Q: The target is the translation elongation factor EFTs/EF1B dimerisation domain-containing protein: MHKVIHTYTHPGGQVGVMVEASCETDFAGRTDVFGTFVHDVALQVAAMAPESVEKLMAQDYVKDGSRTIAGLLAAVKEELKEDCAITRFVRWYTVEETKV

The starting binder is a nanobody, numbered sequentially along its chain: QVQLVESGGGLVQAGGSLRLSCAASGSVSSINTVGWYRQAPGKQRELVAVITIFGSTEYADSVEGRSTISSDNAKNTVYLQLSSLKPEDTAVYYCNAVMFDRDDPDPLDFYWGQGTQVTVSS

A: Every structure and outcome here comes from a model's prediction, and none from an experiment.

Q: In CDR2, the binder's Phe54 rests on target Asp64 and Gly65, and in CDR3 its Phe110 rests on target His10 and Val15. Imagine a version with F54W and F110Y. How would its affinity compare?

A: Predicted affinity is lower than that of the parent, our best design so far. The model cannot place this variant reliably. Both rings grow, so crowding is plausible, but either mutation could be responsible.

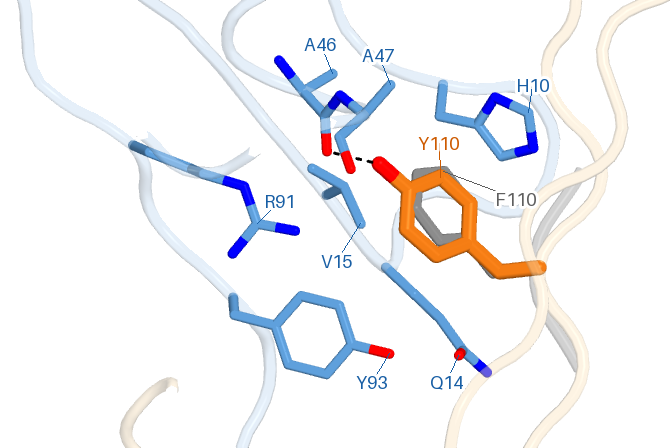
F110Y near target His10 and Val15, with the old side chain in gray, the new one in orange and target residues in blue. Here and below, any dashes link polar atoms that lie close in one sampled model; the text goes by what most predictions agree on, which may be fewer bonds.

Q: The binder's Ser56, in CDR2, hydrogen-bonds to target Asp60, and its Leu108, in CDR3, lies against target Tyr8 and Leu43. Is S56K with L108A better, worse or the same?

A: Worse, by prediction, and its position on the target is uncertain. Lysine could in principle pair with Asp60, so I suspect the hydrophobic contact given up by shortening leucine, though neither mutation is tested alone.

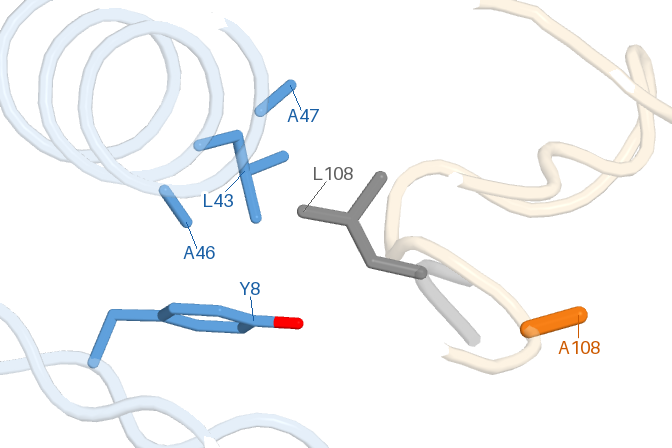
L108A beside target Tyr8, Leu43 and Ala47.

Q: Next come F54E, at the ring over target Asp64 and Gly65, and Y111G, at a CDR3 residue with no lasting target contact. Do they sacrifice binding strength?

A: Yes, a great deal of predicted strength is lost, and no dependable pose emerges. Glutamate would bring negative charge toward target Asp60 and Asp64, while glycine might loosen CDR3.

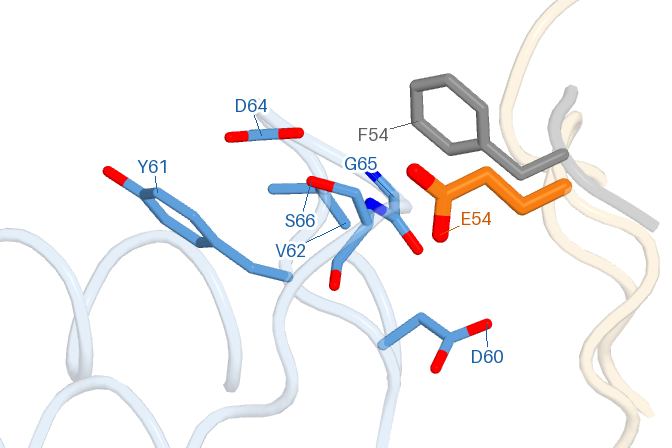
F54E, laid onto the parent's pose, near target Asp60, Asp64 and Gly65.

Q: What consequence does S56R have, replacing the serine that hydrogen-bonds to target Asp60?

A: Essentially none for predicted binding, so the parent stays. Arg56 forms a salt bridge with Asp60, but other contacts go, including the hydrogen bond from binder Tyr37 to target Arg91. Gains and losses may cancel, and an exposed salt bridge often adds little because water already satisfies both charges.

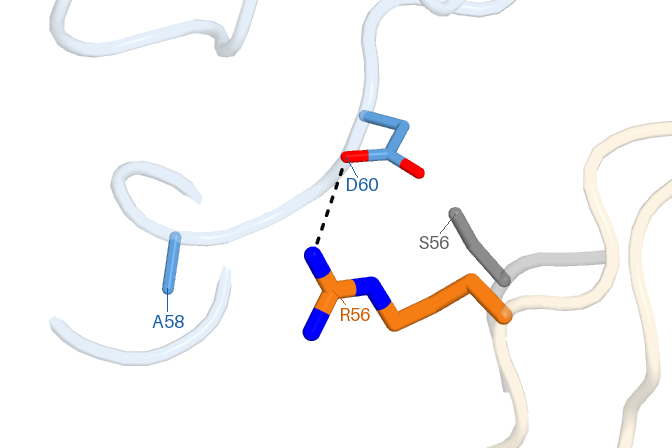
S56R next to target Ala58 and Asp60.

Q: The binder's Asn32, in CDR1, hydrogen-bonds to the backbone of target Val62, and its Val98, in CDR3, touches target Ala47. Rate N32G with V98L: helps, hurts or neutral?

A: Neutral in the model, and neither is kept. Gly32 lets go of the target, while Leu98 still meets Ala47. Binder Phe54 gains contact with Val62, and binder Leu108 leaves target Tyr8 and Leu43. The asparagine's bond may be dispensable, or the other changes may compensate.

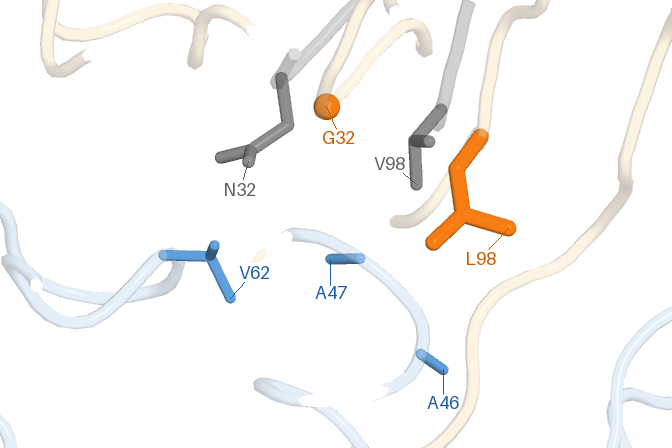
V98L and N32G with target Ala46, Ala47 and Val62.

Q: Within CDR3, binder Phe100 sits on target Val62 and Lys63, and binder Asp106 on target Tyr8. How would a version with F100Y and D106N compare?

A: It has higher predicted affinity and becomes the parent. Tyr100 keeps the same partners, Asn106 moves to target Pro11, and binder Glu58 gains a hydrogen bond to target Gln59. Keeping the ring while adding a hydroxyl may help, as may removing a charge from an acidic loop. The credit belongs to the pair.

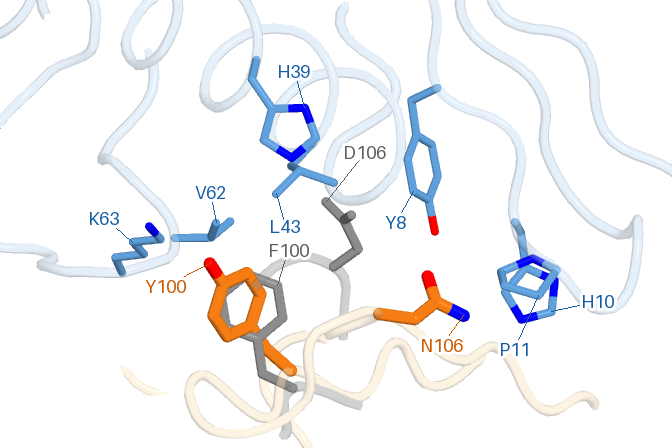
F100Y and D106N among target Tyr8, Pro11, Val62 and Lys63.

Q: The binder's Pro107, in CDR3, only grazes target Leu43. Is P107S better, worse or the same?

A: Better, according to the prediction, and it is carried forward. Ser107 hydrogen-bonds to target Tyr8, and binder Tyr37 and Arg45 recover contacts with target Arg91 and Tyr93, respectively. Proline has no hydrogen-bond donor and restricts the backbone, so a small polar residue probably lets the loop settle against the target's strand.

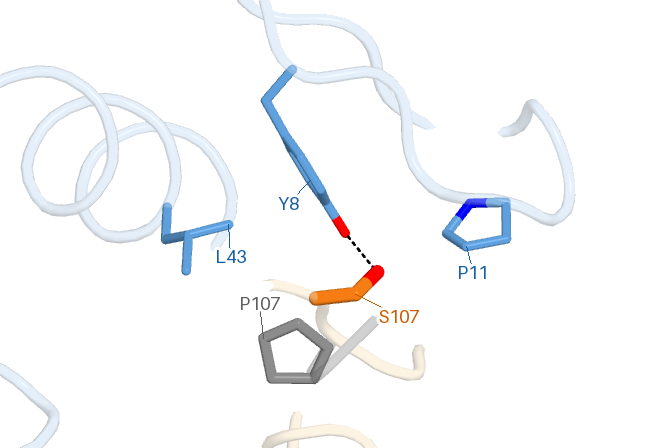
P107S near target Tyr8, Pro11 and Leu43.

Q: Binder Phe54 now covers target Lys63, Asp64 and Gly65. Does F54L sacrifice strength?

A: Yes, the predicted loss is large. Of those partners, Leu54 reaches only Gly65. With this mutation isolated, being hydrophobic is evidently not enough. A flat phenyl ring seems to fit across this target loop in a way that a branched side chain cannot.

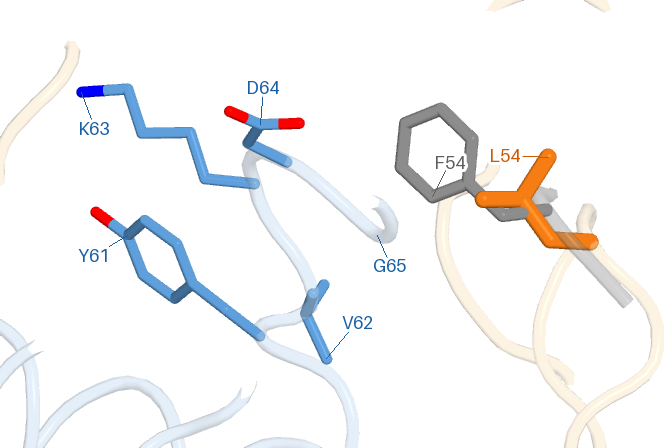
F54L against target Lys63, Asp64 and Gly65.

Q: What does Y100G do to binding, given that the binder's tyrosine lies on target Val62 and Lys63?

A: Computed binding becomes much weaker, and the model no longer finds a convincing arrangement. Glycine removes the whole surface that met the valine and lysine, and it may also make CDR3 too flexible.

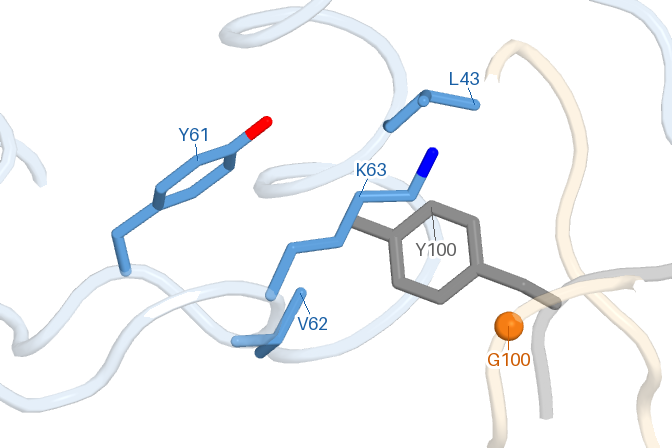
Y100G near target Leu43, Val62 and Lys63.

Q: Binder Phe110 nestles among target His10, Val15 and Ala46. How do you rate F110R?

A: It hurts badly in the prediction, leaving the docking in doubt. Arginine would put a charge into a largely nonpolar site, close to target Arg91. Losing the ring's fit and burying that charge are both likely costs.

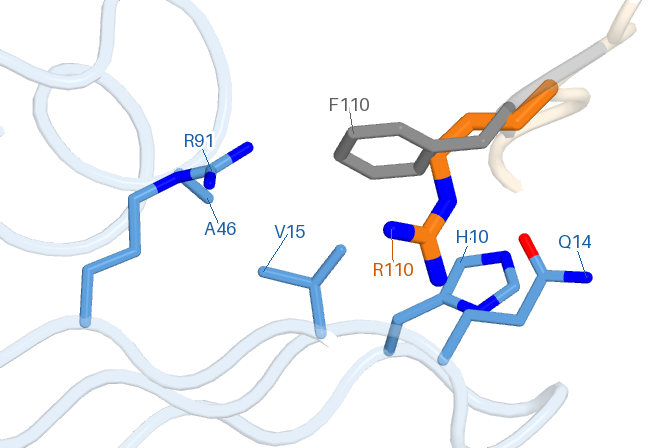
F110R, laid onto the parent's pose, with target His10, Val15, Ala46 and Arg91.

Q: Binder Asn106 now leans on target His39 and makes a backbone hydrogen bond to it, while binder Ser107 bonds to target Tyr8. Imagine N106D with S107D. How would affinity compare?

A: It is expected to be lower. Both hydrogen bonds survive, and Asp107 adds packing on target Tyr8 and Pro11, so the contacts do not explain the drop. Extra negative charge in an already acidic loop may be unfavorable.

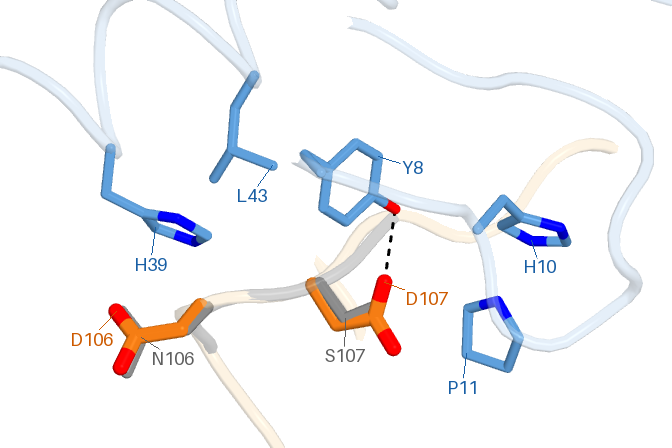
S107D and N106D beside target Tyr8, Pro11 and His39.

Q: Consider F54S, at the ring spanning target Lys63 to Gly65, with L108F, where the binder's leucine touches target Leu43 and its backbone bonds to target Tyr8. Better, worse or the same?

A: Far worse as modelled, with no trustworthy placement. Serine gives up even more surface than leucine at position 54, which could be enough. This pair cannot tell us what Phe108 does by itself.

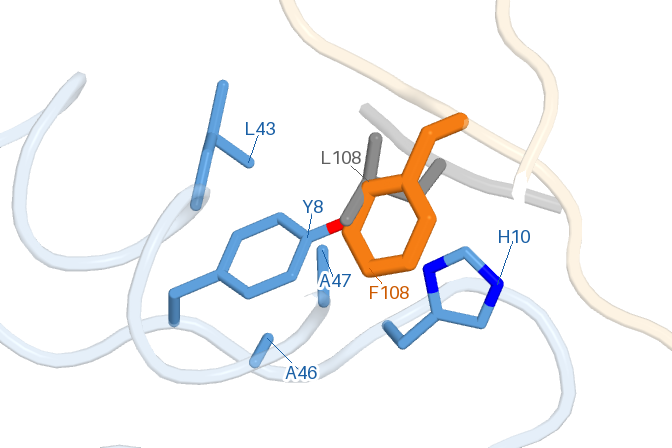
L108F near target Tyr8, Leu43 and Ala47.

Q: Now L108F is paired with S107K, changing both binder residues that hydrogen-bond to target Tyr8. Is strength sacrificed?

A: Yes, predicted strength falls sharply. Lys107 finds no stable partner, and Phe108 touches target Leu43 but lacks the backbone bond to Tyr8. Binder Tyr100 also slips off target Val62. The bulkier pair probably displaces the loop.

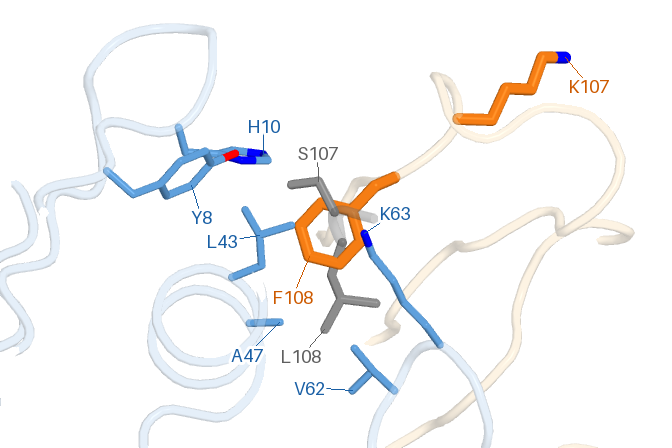
L108F and S107K near target Tyr8 and Leu43, with the parent laid onto the variant's pose.

Q: Binder Ser56 bonds to target Asp60, and binder Tyr100 covers target Val62 and Lys63. What follows from S56I with Y100V?

A: Much weaker binding is predicted. Ile56 touches Asp60 without a hydrogen bond, and Val100 retains only Lys63. Together with the glycine result, this suggests that position 100 needs a ring's reach, although the lost polar bond may contribute.

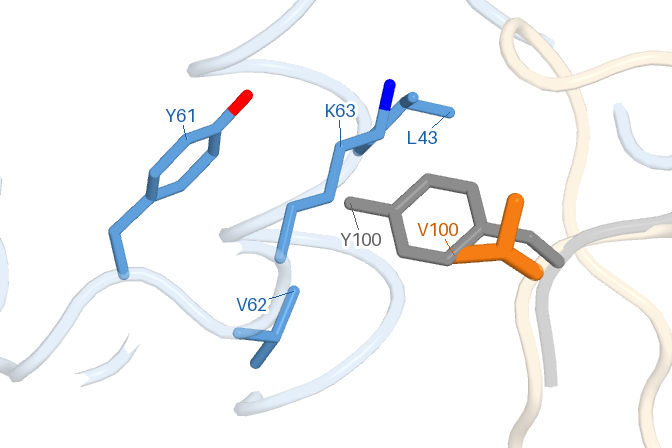
Y100V alongside target Leu43, Val62 and Lys63.

Q: The binder's Thr33, in CDR1, touches target Val62, and its Ile53, in CDR2, makes no consistent target contact. Do T33V and I53K help, hurt or make no difference?

A: They help in the model, and both join the parent. Val33 contacts target Met48 as well as Val62, while Lys53 just brushes Val62. Exchanging threonine's hydroxyl for a methyl plausibly suits this hydrophobic patch, and lysine may be more comfortable than isoleucine in water. Their separate effects are unknown.

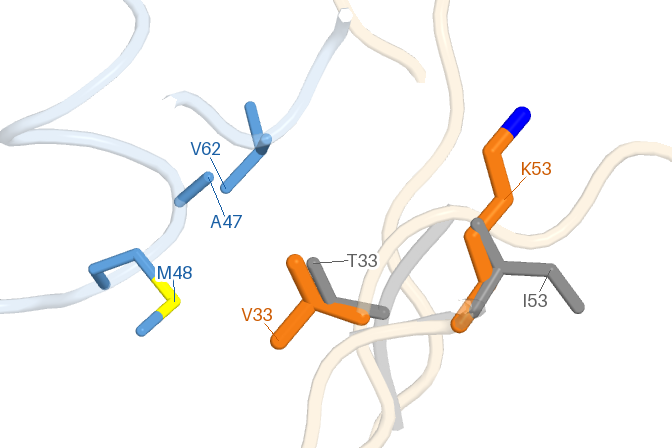
T33V and I53K near target Ala47, Met48 and Val62.

Q: Binder Asn32 bonds to the backbone of target Val62, and binder Ser107 to target Tyr8. How would a version with N32W and S107M compare?

A: Its predicted affinity is much lower. Trp32 lies on target Val62 and Lys63, and Met107 on target Tyr8 and Pro11, but both hydrogen bonds are gone, as is the one from binder Trp112 to target Gln14. The added bulk apparently fails to make up for them.

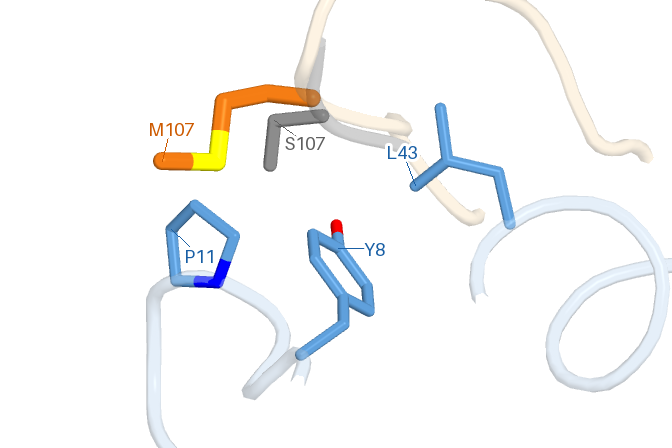
S107M beside target Tyr8, Pro11 and Leu43.

Q: Which design is best overall?

A: The one carrying T33V, I53K, F100Y, D106N and P107S. It is predicted to bind far better than the start, with a confidently modelled interface.

Its sequence is: QVQLVESGGGLVQAGGSLRLSCAASGSVSSINVVGWYRQAPGKQRELVAVITKFGSTEYADSVEGRSTISSDNAKNTVYLQLSSLKPEDTAVYYCNAVMYDRDDPNSLDFYWGQGTQVTVSS

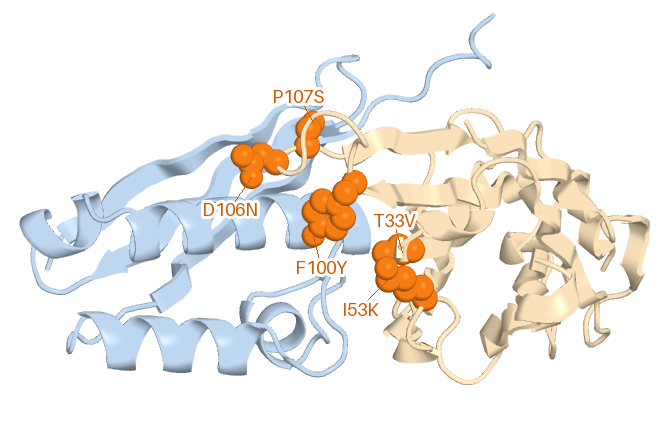
The whole final complex, with the target in pale blue, the binder in pale orange and side chains that differ from the start as orange spheres.

Q: What does this target want from a binder?

A: The predictions favor well-fitted rings at the binder's main anchors: phenylalanine at 54 across target Lys63 to Gly65, tyrosine at 100 against target Leu43, Val62 and Lys63, and phenylalanine at 110 among target His10, Val15 and Ala46. They favor a small, neutral hydrogen-bonding residue at binder 107, facing target Tyr8. With less certainty, since the evidence comes from paired mutations, they favor binder Leu108 on target Leu43, Val33 on target Met48 and Val62, and a neutral Asn106.

The binder's framework also contributes in the model, though it is never mutated: Tyr37 meets target Arg91, Arg45 and Glu46 meet target Tyr93, Asp61 pairs with target Lys55, and Trp112 bonds to target Gln14. Binder position 56 accepts serine or arginine opposite target Asp60.

The predictions argue against shrinking the rings at 54 and 100, putting arginine at 110, or adding bulk or negative charge around 107. They reward side chains that fit while preserving neighboring contacts, and a new salt bridge or extra packing does not guarantee a gain.